Engineer: The target is the peroxide-responsive repressor PerR from Bacteroidota, possibly a single domain of it: MYYSIAYSQQYLIQHSIKPSVQRTAVMDYLLNNRTHPTVDEIFSVLSPSMPTLSKTTVYNTLKIFIERGAARMLTIDEKNARYDVDTTPHAHFICQQCGKVSDVFDVRPEVFQLPLNDNFKVNSVEIFYYGVCNNCSSK

The starting minibinder is: MKTDTIKIKLRLESDGPYKAIKMYLQDIDGNEILEKLEAFVPPEEADEEIEEMQKKLLEKAQQ

Predicted structure:
């Protein structure tokens, strides 16, 4: 499915994020590219058409998206976080050879729900499966 | 205790005939690990073990 720039702008508004040209471009990329990108990957794609864009701006934009629930940060590796506009409960598969990240939707929803706890309010559950993808295992 | 922005992170890896389950209670940004648990179980037991580990993780963090 393709999302228009106008849809991407409205998506920001729905999450109480004031749109800007740069914020809308980052959201539009995330909505139309479900590849779980890093800051560096987003910057590399957008910077040719947006010469004033910096990596710091991309990082700060994503931080706002996460704070307002418009995206999630995936802490797959400590150095290079990945980002996902799909905030519905689901898991991810990481190929240990090529590093490709794929969605895993066939997971029992109960593992994403937590019992009530008086001392903690858990805001998210991340589930990561590690293995070797079919492409890498055929080599 | 800072409790408003925490998450649970699970890493599941194949270890021969078993799954290694590593579970972390951390702040939302991943800067601080508050508690962790590990288990090795047959694959068919993994879903139940995850549920038990989530309960145990939160109980341990209260202590």
């Amino acid at each position: 499915m393709y999302y228009s720039i106008a849809y991407s702008q409205q998506y920001l508004i729905q999450h109480s994020i004031k749109p800007s040209v740069q914020r809308t471009a980052v959201m539009d990329y995330l909505l139309n590219n479900r590849t779980h990108p890093t800051v560096d990957e987003i910057f590399s794609v957008l910077s040719p058409s947006m010469p004033t864009l910096s990596k710091t701006t991309v990082y700060n934009t994503l931080k706002i998206f996460i704070e307002r629930g418009a995206a999630r940060m995936l802490t797959i590796d400590e150095k290079n976080a990945r980002y996902d506009v799909d905030t519905t409960p689901h898991a991810h598969f990481i190929c240990q050879q090529c590093g490709k990240v794929s969605d895993v939707f066939d997971v029992r929803p109960e593992v994403f729900q937590l019992p009530l706890n008086d001392n903690f309010k858990v805001n998210s559950v991340e589930i990561f499966y590690y293995g070797v993808c079919n492409n890498c295992s055929s080599k | 205790m800072k409790t408003d922005t925490i998450k649970i992170k699970l890493r599941l890896e194949s270890d021969g005939p078993y799954k290694a389950i590593k579970m972390y209670l951390q702040d939302i940004d991943g800067n601080e690990i508050l508690e962790k648990l590990e288990a090795f179980v047959p694959p068919e037991e993994a879903d139940e073990e995850i549920e038990e580990m989530q309960k145990k993780l939160l109980e341990k963090a209260q202590q």

Analyst: All structures and binding changes here are computational predictions, unconfirmed by measurement.

Engineer: What does I50Y do in the binder's helix?

Analyst: It scores below the starting design, which remains the current lead. Neither version settles into a reliable position on the target, so contacts cannot explain the difference.

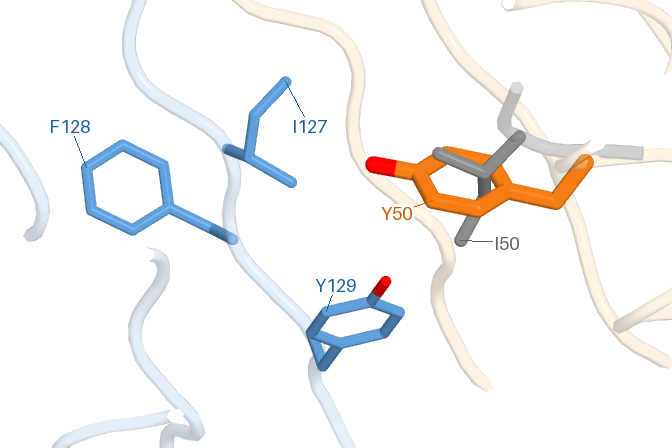
I50Y with the old binder laid onto the new pose, showing the old side chain in gray, the new in orange, and target Ile127, Phe128 and Tyr129 in blue. Each close-up shows one of several predicted models, with close polar atoms joined by dashes; the text follows the consensus of the predictions, so the two can differ.

Engineer: What about L10T, in the first strand?

Analyst: It is predicted to boost binding and becomes the current lead. The binder now docks convincingly: its Thr10 forms backbone hydrogen bonds with target Glu126 and Phe128 and rests against Ile127. Threonine's small, beta-branched side chain favors an extended backbone, which may help the two proteins pair strand to strand.

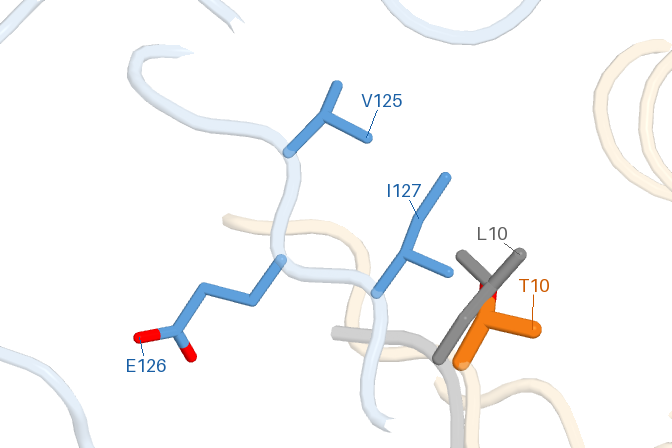
L10T beside target Val125, Glu126 and Ile127.

Engineer: And L12F, further along that strand?

Analyst: Predicted binding is weaker, so Leu12 stays. The leucine pairs its backbone with target Phe128 and Tyr130 and leans on Tyr129. With phenylalanine there is no dependable binding pose, perhaps because the rigid ring fits poorly.

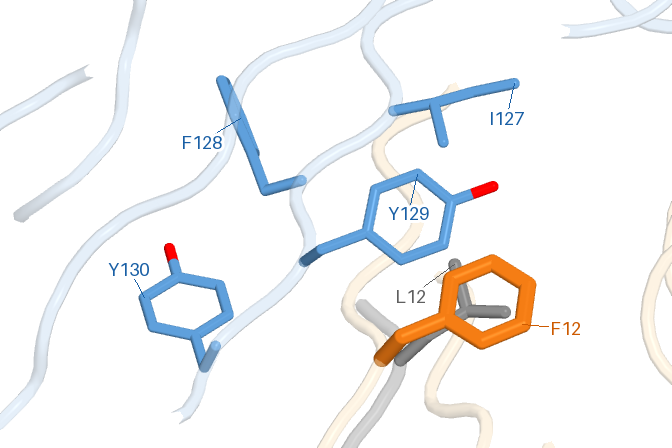
L12F with target Ile127, Phe128, Tyr129 and Tyr130.

Engineer: How does E13F fare?

Analyst: This variant is expected to be a stronger binder and takes over as the current lead. Binder Glu13 hydrogen-bonds to target Gln96, whereas Phe13 lies against target Tyr130. Covering that aromatic surface seems worth more than the polar bond. Binder Lys9 also gains contact with target Thr75.

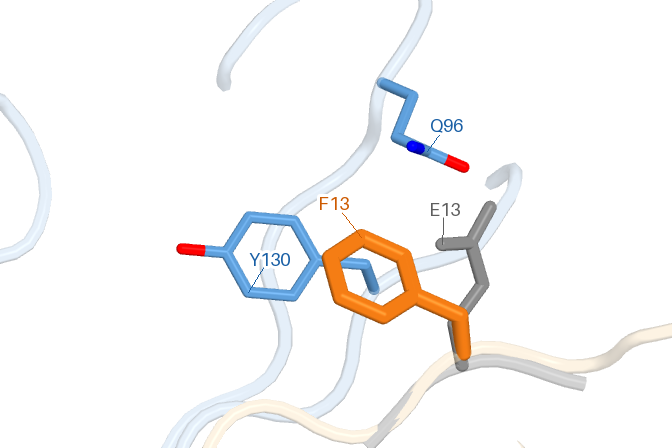
E13F near target Gln96 and Tyr130.

Engineer: What if that position then takes F13K?

Analyst: The mutation is predicted to be deleterious, and Phe13 is kept. Lysine only grazes target Gln96 and Tyr130. Despite new contacts from the binder's helix, the result supports the value of a nonpolar ring against Tyr130.

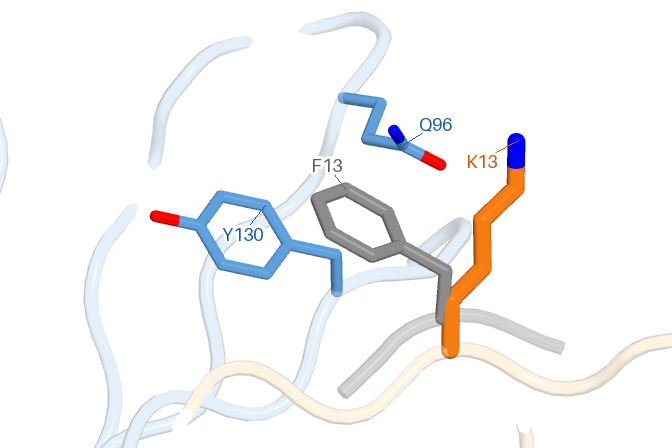
F13K near target Gln96 and Tyr130.

Engineer: The next step combines K7R and E51I. What happens?

Analyst: The pair is predicted to be neutral, leaving the current lead unchanged. Binder Lys7 has a hydrogen bond to target Thr75 and a salt bridge to Glu126, while Arg7 merely brushes that area. In the helix, Glu51 bridges to target Arg108 but sits near the like-charged Glu110. Ile51 gives up both attraction and repulsion, resting on target Glu110 and Val111, and binder Glu48 picks up Arg108. These changes may cancel.

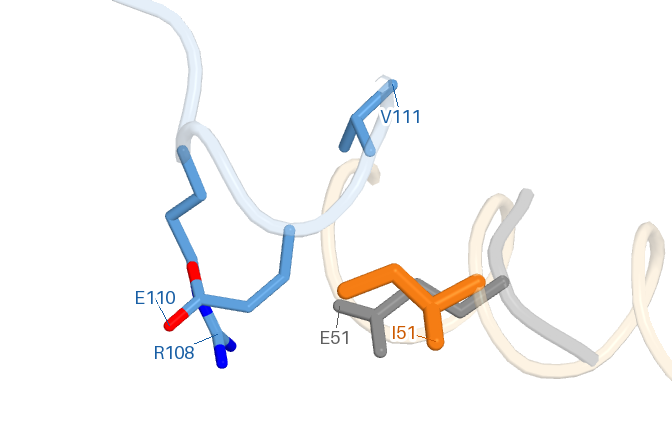
E51I with target Arg108, Glu110 and Val111.

Engineer: And R11W together with E48W?

Analyst: That design scores below the current lead and is dropped. Binder Trp11 keeps Arg11's packing on target Phe128 and Tyr130 and adds Ile76, but loses the hydrogen bond to Tyr130. In the helix, Trp48 lies against target Arg108, which Glu48 hardly reaches. The added packing brings no net predicted benefit, and neither mutation can be blamed individually.

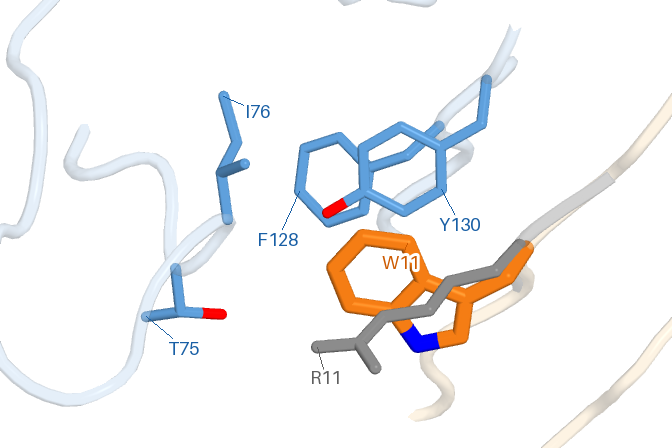
R11W among target Thr75, Ile76, Phe128 and Tyr130.

Engineer: What does L12Q do?

Analyst: It is predicted to diminish binding sharply, so leucine remains. Binder Gln12 keeps the same backbone bonds and still meets target Tyr129, so the contacts alone don't explain the loss. Partly burying a polar amide where leucine sat may be costly.

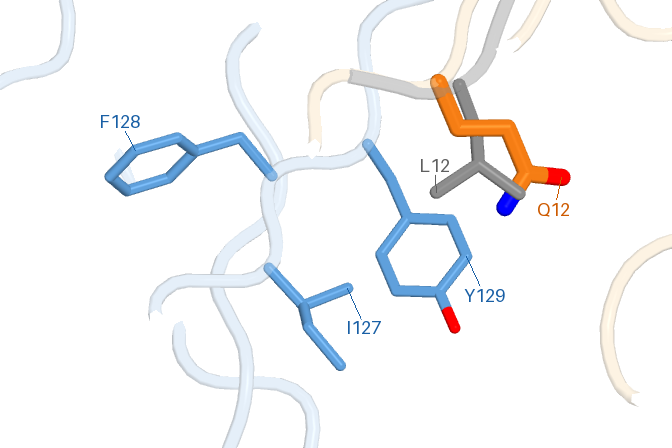
L12Q beside target Ile127, Phe128 and Tyr129.

Engineer: How about T3I with E51W?

Analyst: Predicted binding weakens, and neither is kept. Binder Thr3, in a loop, skims target Asn119 and Phe120, while Ile3 makes no lasting contact. Trp51 abandons the salt bridge to target Arg108 and reaches Gln113, Leu114 and Pro115. Binder Lys9 and Arg11 also lose interactions, so the cause could lie in several places.

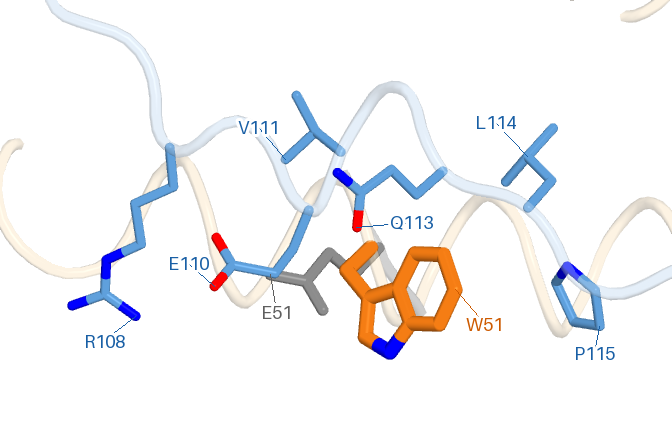
E51W with target Arg108, Glu110, Val111, Gln113, Leu114 and Pro115.

Engineer: And E51D, which preserves the charge?

Analyst: It scores below the current lead, so Glu51 stays. Aspartate retains the bridge to target Arg108, but target Val111 loses its packing with binder positions 50 and 51. Charge alone appears insufficient, and glutamate's extra reach may help seat the helix.

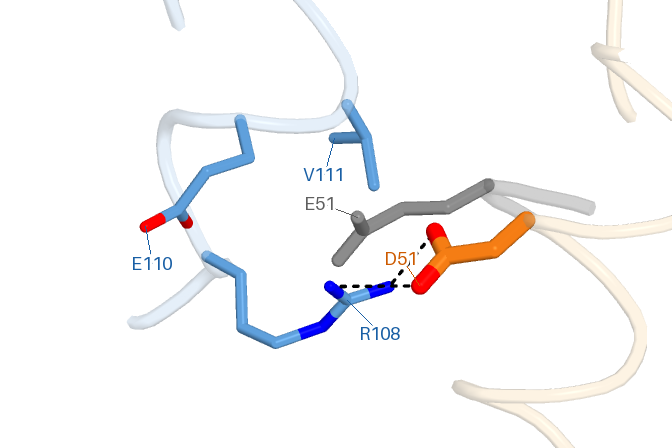
E51D near target Arg108, Glu110 and Val111.

Engineer: What comes of pairing K7R with E44P?

Analyst: The combination is predicted to be beneficial and becomes the current lead. Binder Arg7 keeps the salt bridge to target Glu126 and trades the Thr75 hydrogen bond for bonds to Ser124 and the Met73 backbone, as its branched tip allows. Position 44 has no persistent target contact either way, though proline might stabilize the start of the helix. The credit cannot be divided between them.

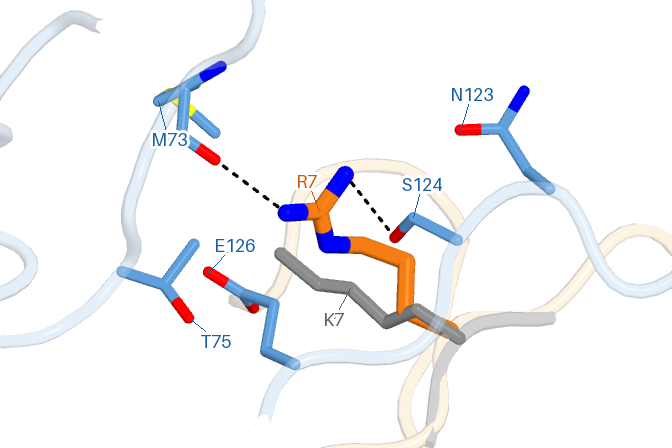
K7R among target Met73, Thr75, Asn123, Ser124 and Glu126.

Engineer: What about T10R with Q54F?

Analyst: This is expected to be a much weaker binder and is discarded. The binder no longer docks reliably, so both Thr10's strand pairing and Gln54's hold on the target's Val111 backbone and Leu114 are in doubt. Either bulky replacement could be responsible.

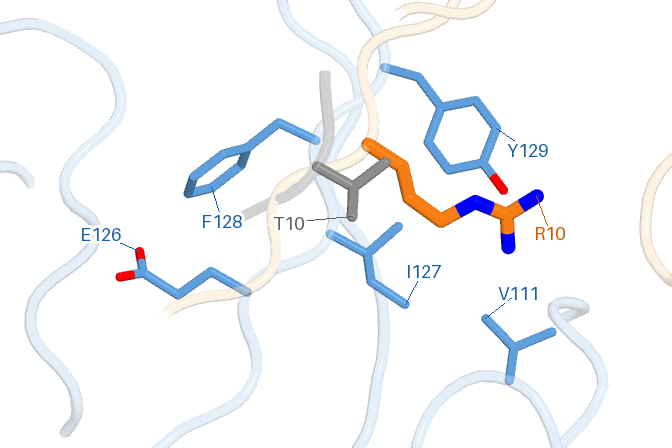
T10R with target Val111, Glu126, Ile127, Phe128 and Tyr129.

Engineer: And R11M?

Analyst: Predicted binding is much stronger, making this the current lead. Binder Met11 lies on target Tyr130 just as Arg11 does, and an uncharged, flexible chain may suit that ring better. Elsewhere, binder Arg7 exchanges its Glu126 salt bridge for packing on target Met73 and Asn123, Ile8 shifts from target Val122 to Leu114, and Glu51 escapes the repulsion from target Glu110. Those adjustments may contribute too.

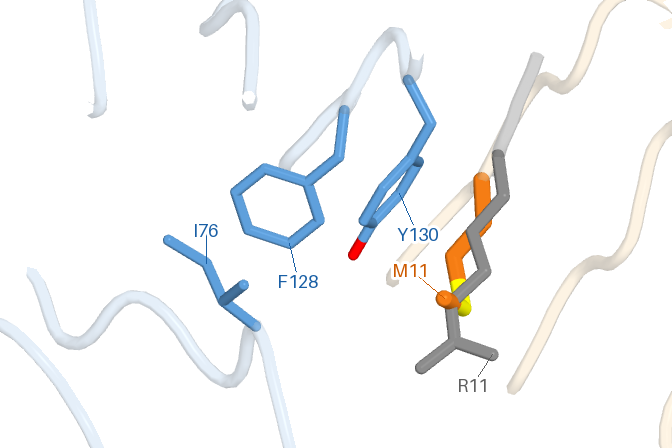
R11M near target Ile76, Phe128 and Tyr130.

Engineer: What does the charge reversal E52K do?

Analyst: It is predicted to be deleterious and is not carried forward. Neither side chain at this helix position holds on to the target, so any effect is probably indirect. Binder Lys9 loses its packing on target Thr75, and binder Gln26 its hydrogen bond there.

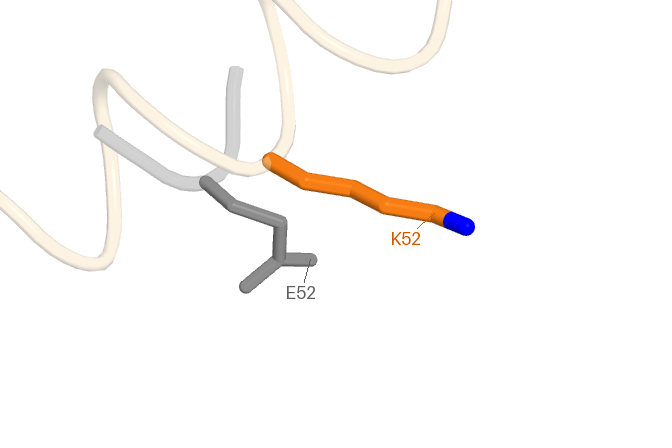
E52K, with no target residue close enough to be drawn.

Engineer: How does E51L fare alone?

Analyst: Predicted binding drops, and glutamate stays. Binder Leu51 rests on target Glu110 and Val111 but cannot bridge to Arg108. Binder Glu48 takes over that bridge, apparently without making up the loss. Together with the aspartate result, this suggests position 51 benefits from both charge and length.

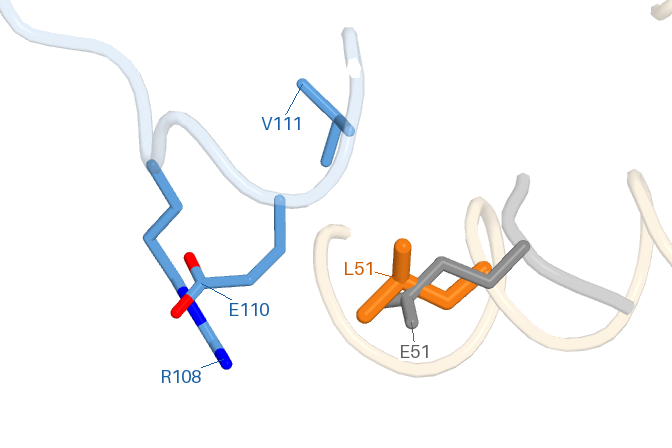
E51L with target Arg108, Glu110 and Val111.

Engineer: And L12V with S14I?

Analyst: The pair scores far below the current lead and is set aside. Binder Val12 preserves leucine's contacts. Where Ser14 scarcely meets target Tyr130, Ile14 pairs with its backbone and touches Phe93. However, binder Arg7 loses its hold on target Met73 and Ser124. Gains at one end of the strand may disturb the other, though neither mutation is isolated.

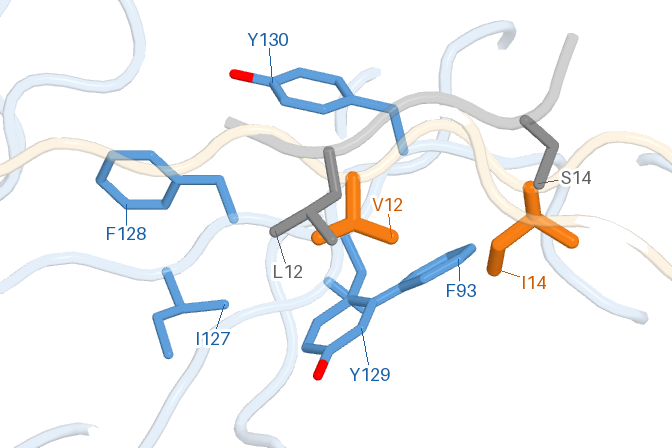
L12V and S14I with target Phe93, Ile127, Phe128, Tyr129 and Tyr130.

Engineer: What happens with E48D?

Analyst: It is predicted to diminish binding, so Glu48 remains. Binder Asp48 forms a salt bridge with target Arg108, which Glu48 only approaches. Meanwhile binder Arg7, Ile8 and Gln26 lose contact with target Asn123, Leu114 and Thr75, respectively. The new bridge may come at the expense of the wider fit.

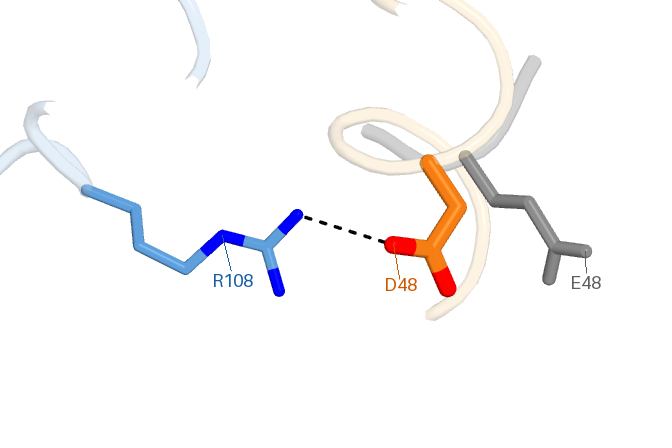
E48D beside target Arg108.

Engineer: And I6S, early in the first strand?

Analyst: Predicted binding is far weaker, and Ile6 is retained. The isoleucine nestles against target Phe120 and Val122 while its backbone pairs with Lys121 and Asn123. With small, polar serine, no reliable pose remains, suggesting that this hydrophobic contact anchors the strand.

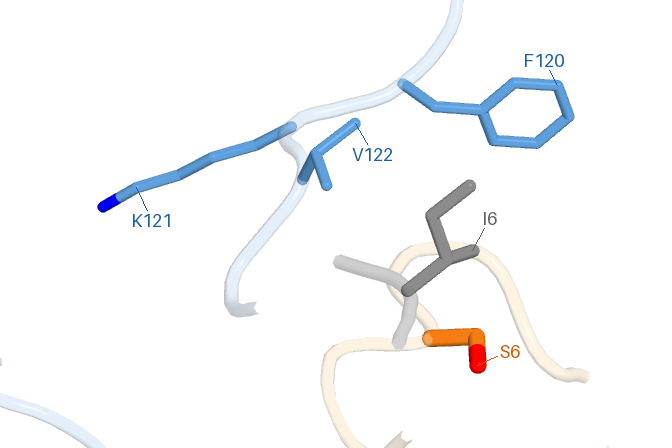
I6S laid onto the earlier design's pose, with target Phe120, Lys121 and Val122.

Engineer: What about K9R with F13Y?

Analyst: Together they are predicted to be strongly deleterious, so the current lead stands. Binder Arg9 adds a hydrogen bond to the target's Ile76 backbone but loses Lys9's packing on Thr75, while Tyr13 still lies on target Tyr130. Binder Asp4 and Ile6 lose their backbone pairing with target Lys121. That fraying may explain the drop, but it cannot be assigned to either mutation.

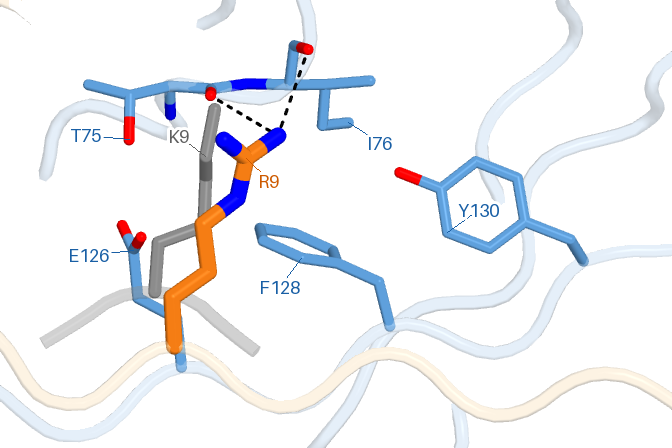
K9R among target Thr75, Ile76, Glu126, Phe128 and Tyr130.

Engineer: Which design is best overall?

Analyst: The one carrying K7R, L10T, R11M, E13F and E44P. It scores far above the start and has a confidently predicted interface: MKTDTIRIKTMLFSDGPYKAIKMYLQDIDGNEILEKLEAFVPPPEADEEIEEMQKKLLEKAQQ

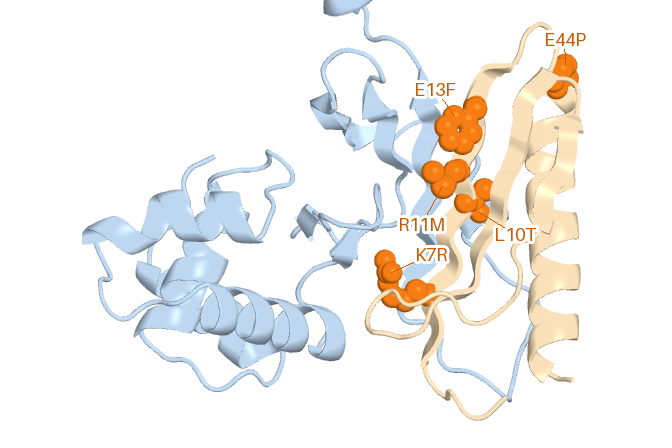
The final complex, with the target in pale blue, the binder in pale orange and side chains that differ from the start as orange spheres.

Engineer: What does this target want from a binder?

Analyst: The predictions favor a strand whose backbone pairs along target Lys121 to Tyr130. On the binder, they favor hydrophobic Ile6 against target Phe120 and Val122, compact Thr10 against Ile127, Leu12 against Tyr129, and nonpolar Met11 and Phe13 against Tyr130. Binder Arg7 and Lys9 add hydrogen bonds around target Met73 and Thr75, although neither is tested alone.

The binder's helix supplies a second surface. Glutamate is favored at position 51, joining Asp47 in bridging to target Arg108, while Ile50, Gln54 and Leu58 cover target Val111, Leu114 and Pro115.

The predictions argue against serine at binder position 6, an aromatic ring or polar amide at 12, a charge at 13, and a shorter acid or leucine at 51. They also discourage adding local contacts when the strand loses its grip elsewhere.